The starting design was a 93-residue minibinder directed at a halobacterial output domain-containing protein from Halobiforma.

Target sequence, possibly a single domain of that protein: MVTNDCDRSPDEPLLRTERRESESILQTLVRAIAAAEGVPAAELEALYESVDAGALAELLEHADRRGTEVRVGFTVGEYDVVASLEETMTVHVYDGQ

Starting design: QFVSAKEFREAFQELLNGFPFDDDQREEMRLAMKLVKSEPRKAPKAAEQIFKFERSPEPLIRLELEREDANGNKSRIMVTIFDPPGEDDDDDQ

Predicted starting complex, target first:
């Protein structure tokens, strides 16, 4: 087995970002994942192909209106993404090895 | 842990029926189930699916689906809802 293991601990996110006032929940997720992949947000299709973005938005928007704390983790390409909804929404992107 | 979507759904419905969740909590849990069971276009197809849920003092509930296809491609989705569960009903007063 040939491995070139330069990866960090799976407990360390590649990046962390917070939802901005002007962003929808999906816009925050797109921005975070696009930054991790190093592509412009307009070119990011992986989110919409790897998770049901409508169902994701519906859940998180419902929870946001209720003030409910919810955490959603999901795989997008080679990343694991965690959206944590508390007072604000925070997105962590992890290397998904 | 479940490998059958039917058994997973039935266990989830028993949970909803067995606790005094309000309508908004039930809707959040239904939306969480909808998301967990969704079939996105690039999700690994059909080789193996493992469903989990658990209830504990904290979090209120966690739902999880893991998929792996025959080629070893994997995906996971997990929804955790944190509401205070253990109080008797009527705690609004």
């Amino acid at each position: 087995m040939v491995t070139n293991d330069c990866d960090r601990s799976p407990d360390e996110p590649l990046l962390r970002t917070e939802r901005r006032e002007s962003e929808s929940i999906l816009q925050t997720l797109v921005r975070a994942i696009a930054a991790a992949e190093g592509v412009p947000a307009a070119e990011l299709e992986a989110l919409y192909e790897s998770v049901d973005a409508g169902a994701l938005a519906e859940l998180l928007e419902h929870a946001d209106r209720r003030g409910t704390e919810v955490r959603v983790g999901f795989t997008v390409g080679e990343y694991d993404v965690v959206a944590s909804l508390e007072e604000t929404m925070t997105v962590h992107v992890y290397d998904g090895q | 842990q479940f490998v059958s979507a039917k058994e997973f759904r039935e266990a989830f419905q028993e949970l909803l029926n067995g606790f005094p969740f309000d309508d908004d909590q039930r809707e959040e849990m239904r939306l969480a189930m909808k998301l967990v069971k969704s079939e996105p276009r690039k999700a690994p197809k059909a080789a193996e699916q493992i469903f989990k849920f658990e209830r504990s003092p904290e979090p209120l509930i966690r739902l999880e689906l893991e998929r792996e296809d025959a080629n070893g491609n994997k995906s996971r989705i997990m929804v955790t809802i944190f509401d205070p569960p253990g109080e008797d009903d009527d705690d609004d007063q």

All structures and binding outcomes described here were computed, and none was measured.

The binder's third strand paired with a target strand, with Arg76, Met78, Thr80 and Phe82 making backbone hydrogen bonds to target Thr75, Gly73, Arg71 and Glu69, respectively. Its second helix laid Leu31, Ala32 and Leu35 against the target helix running from Ala55 to His62. Around these nonpolar contacts, binder Asp24 and Lys34 formed salt bridges with target Arg66 and Glu58, and binder Glu28 hydrogen-bonded to Thr68. The following binder loop, from Ser38 to Lys42, rested on the target between Glu49 and Asp52.

## Variant 1: V79I

Checked in silico, V79I made no appreciable difference to binding. Binder Val79, in the third strand, lay against target Leu59 and Val72, and isoleucine met the same residues. Both side chains are nonpolar, β-branched and suited to strands, and the extra carbon apparently fitted without adding anything useful. The starting design remained the working design.

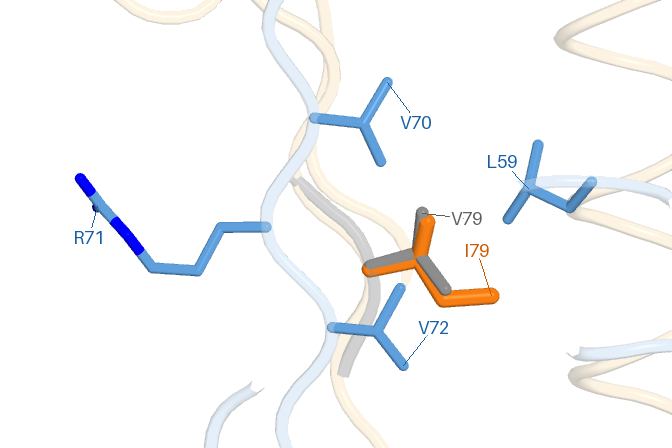
V79I beside target Leu59, Val70, Arg71 and Val72, with the old side chain gray, the new one orange and target residues blue. Here and below, any dashes link polar atoms that lie close in one sampled model; the text goes by what most predictions agree on, which may be fewer bonds.

## Variant 2: Q25E + R76S

The Q25E + R76S variant was predicted to bind about as well as the working design. In the binder's second helix, Gln25 had no consistent partner, and glutamate only grazed target Arg66. Nearby, binder Glu28 gained contact with Ala63. Ser76 preserved the hydrogen bonds that Arg76 had made to target Thr75, as expected of bonds that use the backbone. Neither change was kept.

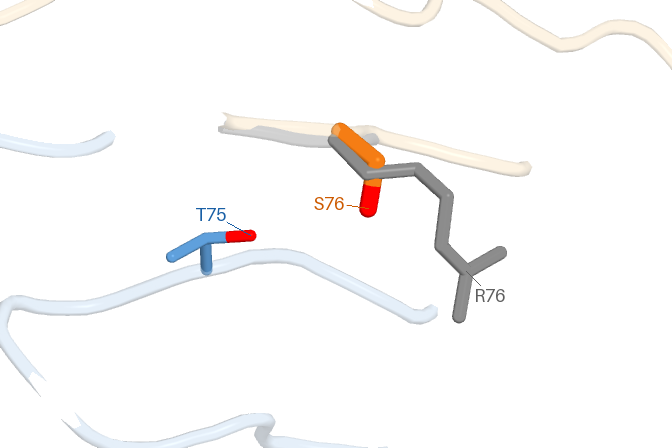
R76S beside target Thr75.

## Variant 3: I61V

With I61V in place, the binder matched the working design in predicted binding. Position 61 lay in the binder's second strand, and neither isoleucine nor valine engaged the target consistently. A small, conservative change away from the interface probably left the binding surface undisturbed. Ile61 was retained.

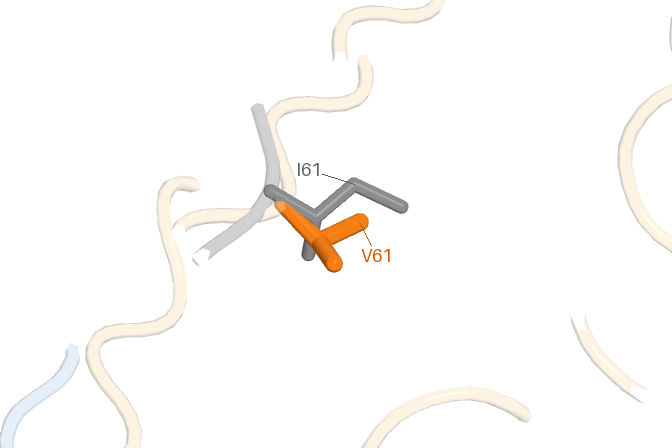
I61V, with no target residue close enough to be drawn.

## Variant 4: S38F

The model indicated that S38F would make recognition of the target deteriorate sharply. Binder Ser38, in the loop after the second helix, had sat against target Asp52. With phenylalanine there, the binder could not be placed on the target with confidence, so the new contacts were unknown. A bulky, nonpolar ring may have been a poor fit beside a carboxylate where a small hydroxyl side chain had been. Ser38 was retained.

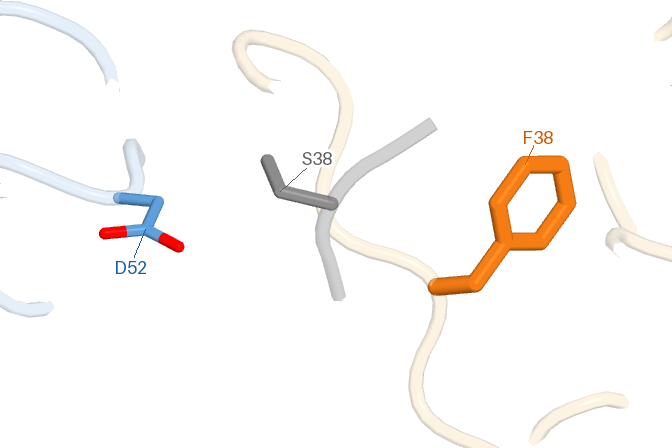
S38F beside target Asp52, with the variant laid onto the earlier design's pose.

## Variant 5: P59G + K74R

Against the target, the P59G + K74R form was computed to perform better than the working design. Binder position 59, in the second strand, had no regular contact with the target as proline or glycine. At position 74, in the third strand, arginine kept the positive charge and brushed target Thr75 as lightly as lysine had.

The contacts therefore did not explain the gain. Removing proline frees the backbone and restores an amide hydrogen, which might have helped the binder's sheet settle, but neither change was tested alone. Both were carried into the working design.

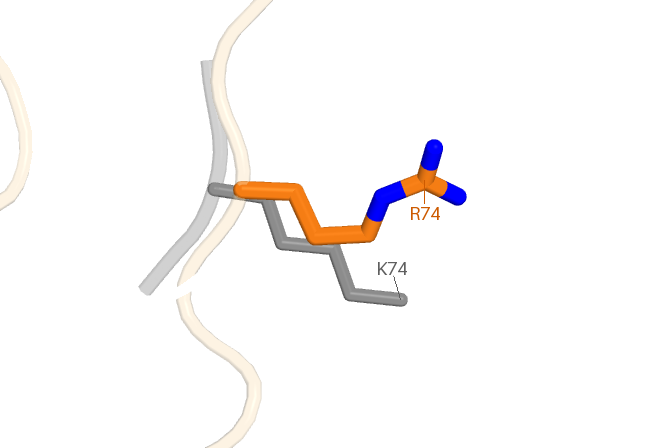
K74R, with no target residue close enough to be drawn.

## Variant 6: I77L

When I77L was applied, predicted binding strengthened. Ile77, in the binder's third strand, had rested against target Phe74, whereas leucine made only glancing contacts with Val72, Gly73 and Phe74. Binder Arg41 also lost its backbone hydrogen bond to target Glu49.

These contacts offered no clear reason for an improvement. Leucine is as large and nonpolar as isoleucine but branches farther from the backbone, and that shape may have let the paired strands sit together more comfortably. I77L joined P59G + K74R in the working design.

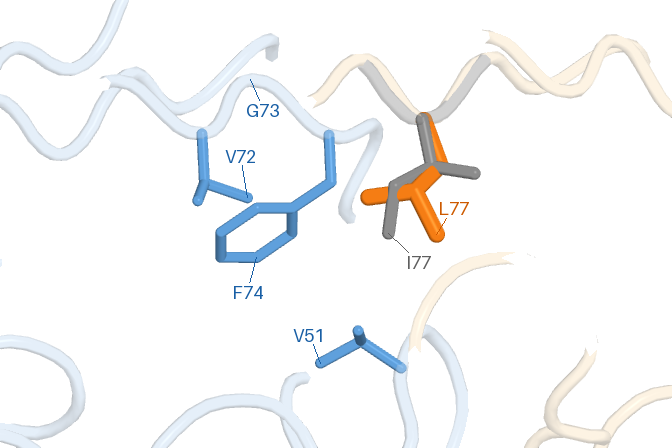
I77L among target Val51, Val72, Gly73 and Phe74.

## Variant 7: E39T + V79I

Evaluated in silico, E39T + V79I looked like a step down in binding. Binder Glu39, in the loop, had no lasting target contact, while threonine lay against Val51. Its neighbors adjusted, with binder Pro40 losing Val51 and Ser38 gaining a hydrogen bond to Asp52. Val79 now rested on target Val72 alone, and isoleucine reached Leu59 as well.

The added contacts thus brought no net benefit. The earlier neutral result for V79I cast suspicion on the loop change, although that result came from a different background. Neither change was kept.

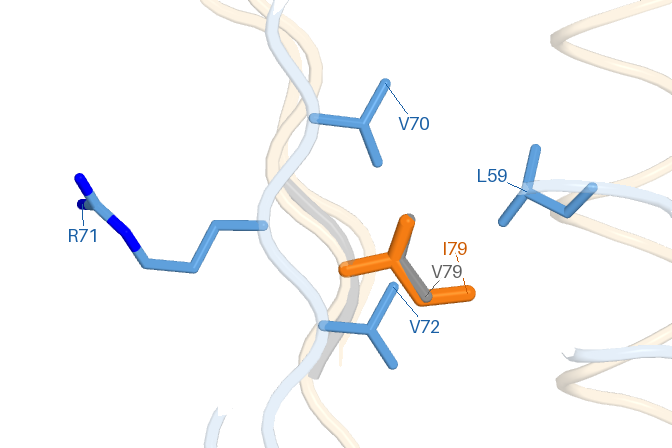
V79I near target Leu59, Val70, Arg71 and Val72.

## Variant 8: S75A + F82W

The S75A + F82W variant was predicted to be a far worse binder than the working design. Ser75, in the binder's third strand, had sat against target Thr75, which alanine scarcely reached. Just beyond the other end of that strand, Trp82 kept the backbone hydrogen bond and the packing that Phe82 had with target Glu69.

Removing a hydroxyl may have loosened one end of the pairing while a larger ring strained the other. The modest contact differences did not account for so large a loss, and this variant could not apportion it. Both changes were discarded.

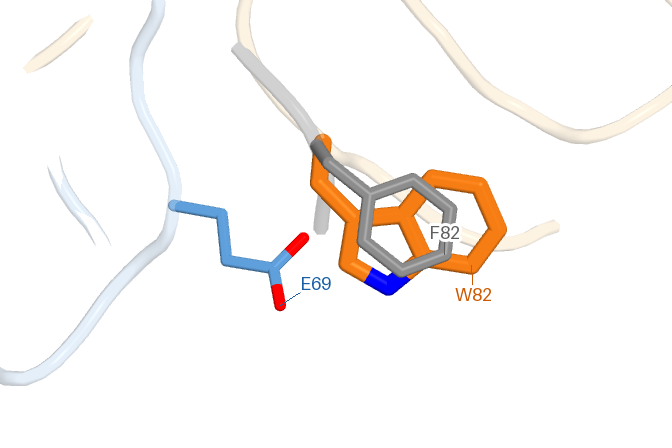
F82W beside target Glu69.

## Variant 9: E27R

With E27R in place, the binder underperformed the working design in the model. Glu27, in the binder's second helix, lay against target His62. Arginine maintained that contact but brought a positive charge close to target Arg65. With Arg66 also on this part of the target, the surface plausibly suited an acidic partner better than a basic one. Glu27 was retained.

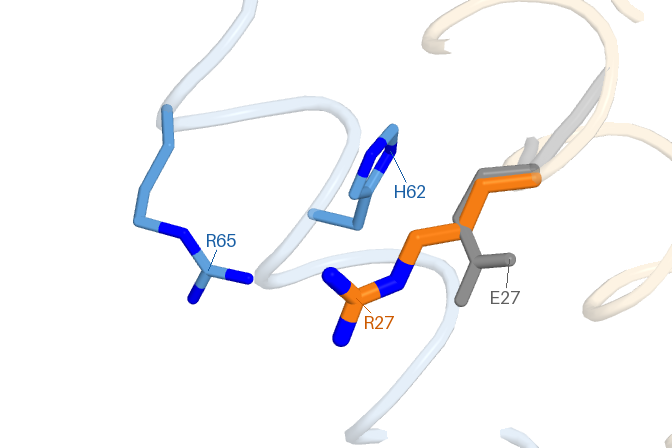
E27R near target His62 and Arg65.

## Variant 10: E27R + E39T

Recognition of the target was expected to deteriorate with E27R + E39T. Binder Arg27 again lay against target His62, while Thr39, like the glutamate it replaced, found no regular partner. The close approach to target Arg65 did not recur, so direct repulsion from that residue could not be the whole explanation. Losing an acid beside a basic region remained a possible cause, with the share of E39T unresolved. Neither change was kept.

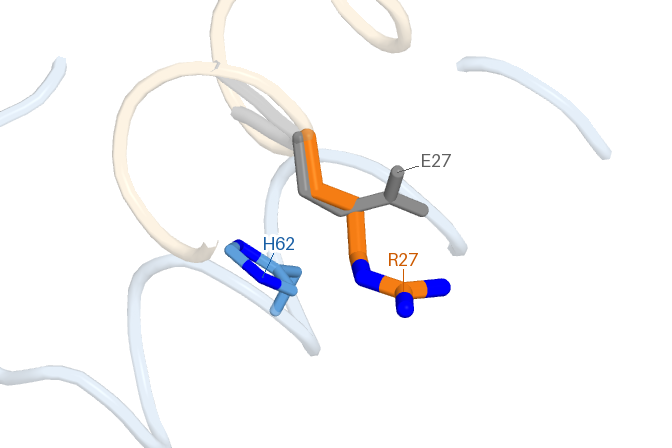
E27R beside target His62.

## Variant 11: K42L

The K42L form performed worse against the target than the working design in the prediction. Both lysine and leucine at this binder loop position rested on target Glu49. Lys42 had formed a salt bridge with it in the starting design, though not in the working design. Even so, a flexible, positive side chain probably complemented the glutamate better than a purely nonpolar one. Lys42 was retained.

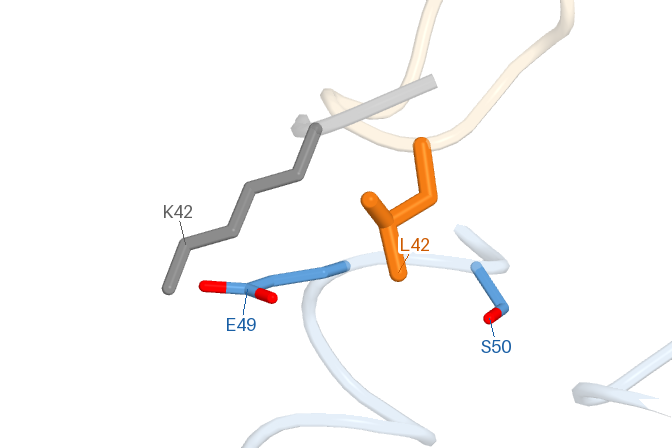
K42L near target Glu49 and Ser50, with the old binder laid onto the new pose.

## Variant 12: E39T

When E39T was applied alone, computed binding weakened. Threonine just grazed target Ser50, where Glu39 had made no consistent contact. Binder Ser38 again gained a hydrogen bond to Asp52, and Pro40 picked up Glu49, but Lys42 lost its contact with that glutamate.

E39T was therefore unfavorable by itself and could have contributed to the losses in variants 7 and 10. Because its contacts differed in each case, an effect of the β-branched residue on loop shape seemed likelier than any single bad interaction. Glu39 was retained.

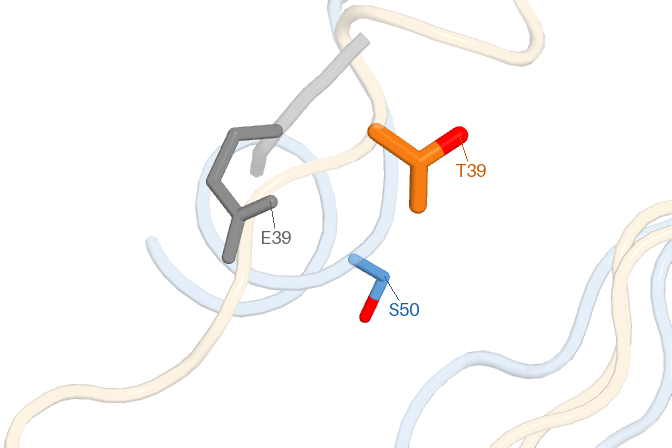
E39T beside target Ser50.

## Variant 13: Q25E + F82W

Tested in silico, Q25E + F82W appeared to reduce binding. Unlike Gln25, binder Glu25 formed a salt bridge with target Arg66, while Trp82 preserved the hydrogen bond and packing of Phe82 with Glu69. The new charge pair was not enough to yield a net gain, and the contacts did not reveal the cost. Since Q25E had been part of a neutral pair earlier, tryptophan was the likelier but unproven cause. Neither change was kept.

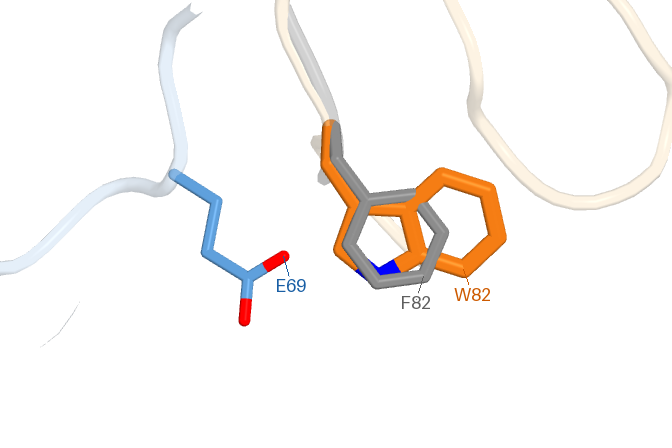
F82W next to target Glu69.

## Variant 14: E27R + F82W

The E27R + F82W variant was modelled as a poorer binder than the working design. Binder Arg27 stayed on target His62 and again approached the like-charged Arg65, while Glu28 gained contact with His62. Trp82 kept its backbone hydrogen bond to target Glu69 but no longer packed against it. E27R had already been unfavorable alone, so the result did not establish a separate penalty for tryptophan. Both changes were discarded.

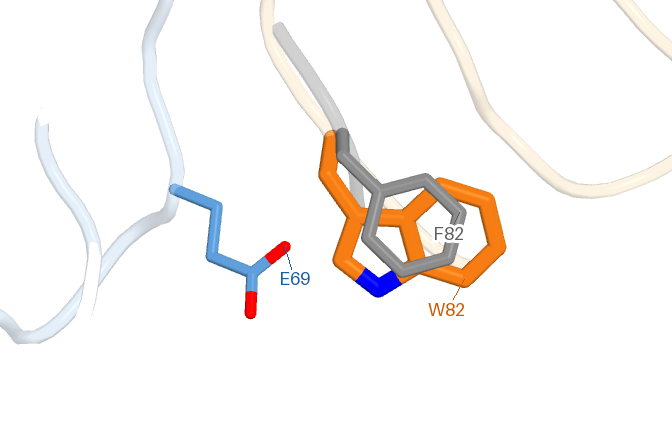
F82W and target Glu69.

## Variant 15: L35V + F82K

With L35V + F82K in place, predicted binding fell below that of the working design. In the binder's second helix, Val35 kept the contacts of Leu35 with target Ala55 and Leu56 and added Leu59. Lys82 interacted with target Glu69 much as phenylalanine had, without forming a salt bridge. Elsewhere, binder Glu28 gained Ala63 and Leu77 gained Val51.

Valine is shorter than leucine and less favorable in a helix, and lysine lacks the flat aromatic surface of phenylalanine. Either difference might have outweighed the added contacts. Neither change was kept.

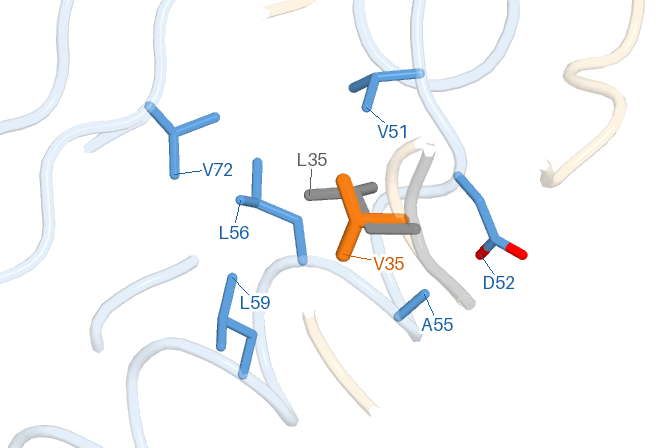
L35V among target Val51, Asp52, Ala55, Leu56, Leu59 and Val72.

## Variant 16: S75A

S75A alone was expected to impair recognition of the target. As before, the close contact of binder Ser75 with target Thr75 became marginal with alanine, and a new contact between binder Arg41 and target Tyr48 did not compensate. The serine hydroxyl probably helped fill this polar end of the strand pairing. The loss was smaller than with S75A + F82W, suggesting that tryptophan had added to it there. Ser75 was retained.

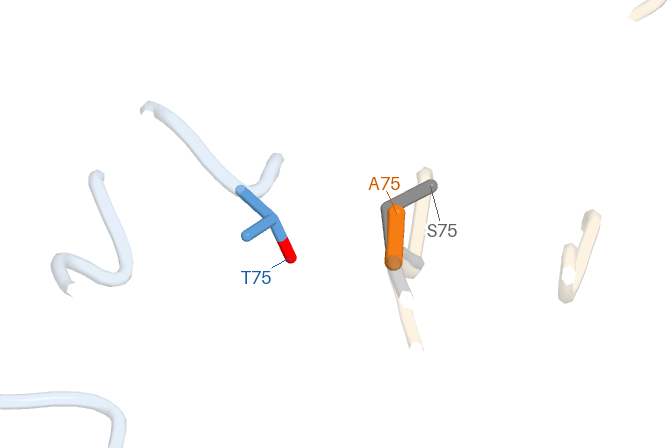
S75A beside target Thr75.

## Variant 17: E28L

Against the target, the E28L form was predicted to perform worse than the working design. Glu28, in the binder's second helix, had both touched and hydrogen-bonded to target Thr68. Leucine spread across His62, Ala63 and Thr68 but could not make that bond, and binder Ala32 lost contact with target Leu59. Broader nonpolar contact apparently did not replace a polar interaction that may have positioned the helix. Glu28 was retained.

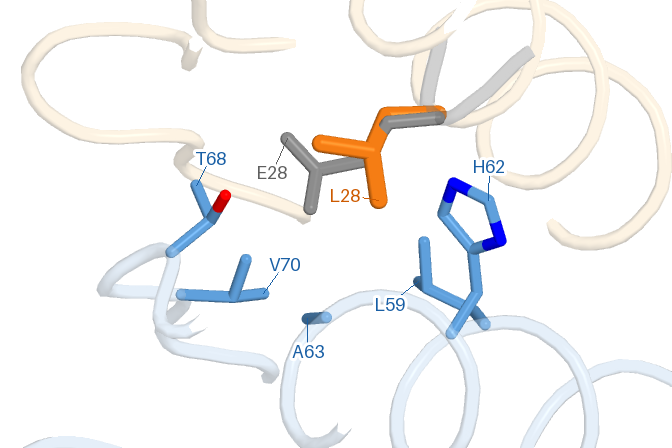
E28L among target Leu59, His62, Ala63, Thr68 and Val70.

## The final design

The best design overall carried P59G + K74R + I77L. It was predicted to bind better than the starting design, with a confidently modelled interface.

Final sequence: QFVSAKEFREAFQELLNGFPFDDDQREEMRLAMKLVKSEPRKAPKAAEQIFKFERSPEGLIRLELEREDANGNRSRLMVTIFDPPGEDDDDDQ

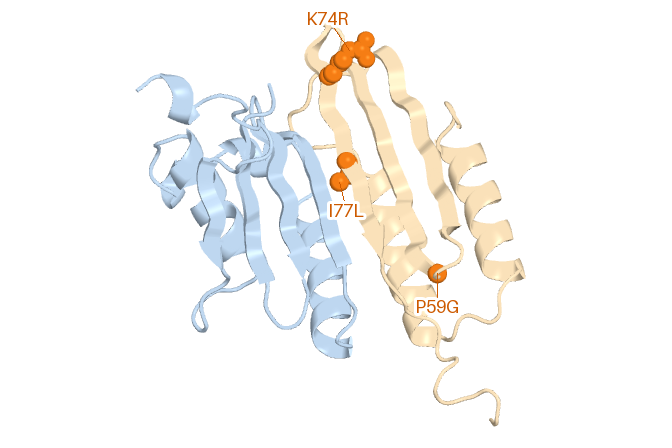
The whole final complex, with the target pale blue, the binder pale orange and the side chains that differ from the start shown as orange spheres.

## What the predictions favor

The predictions favored a binder that paired with the target from Glu69 to Thr75 through the backbone of positions 76, 78, 80 and 82. Nonpolar side chains accompanied this pairing, with binder Val79 on target Val72 and Ile81 on Val70. Leucine was preferred to isoleucine at 77, and serine to alanine at 75. Phenylalanine remained the best-supported choice at 82, although its replacements were tested only in combination. Gly59 and Arg74 helped as a pair, for reasons the contacts left open.

In the binder's helix, Leu31, Ala32 and Leu35 covered target Ala55, Leu56 and Leu59, and Lys34 supplied a positive partner for Glu58. Acidic residues were favored at 27, beside target His62, and at 28, where glutamate hydrogen-bonded to Thr68. The loop did best with a small, polar Ser38 against target Asp52, glutamate at 39, and a positive Lys42 against Glu49, while Pro40 rested on Ser50 and Val51.

The predictions argued most strongly against a bulky aromatic at 38 and against combining Ala75 with Trp82. They also disfavored arginine at 27, threonine at 39, and leucine in place of the charged residues at 28 and 42. Extra contacts alone were a poor guide to predicted binding, and the models generally favored keeping polar side chains around the nonpolar center of the interface.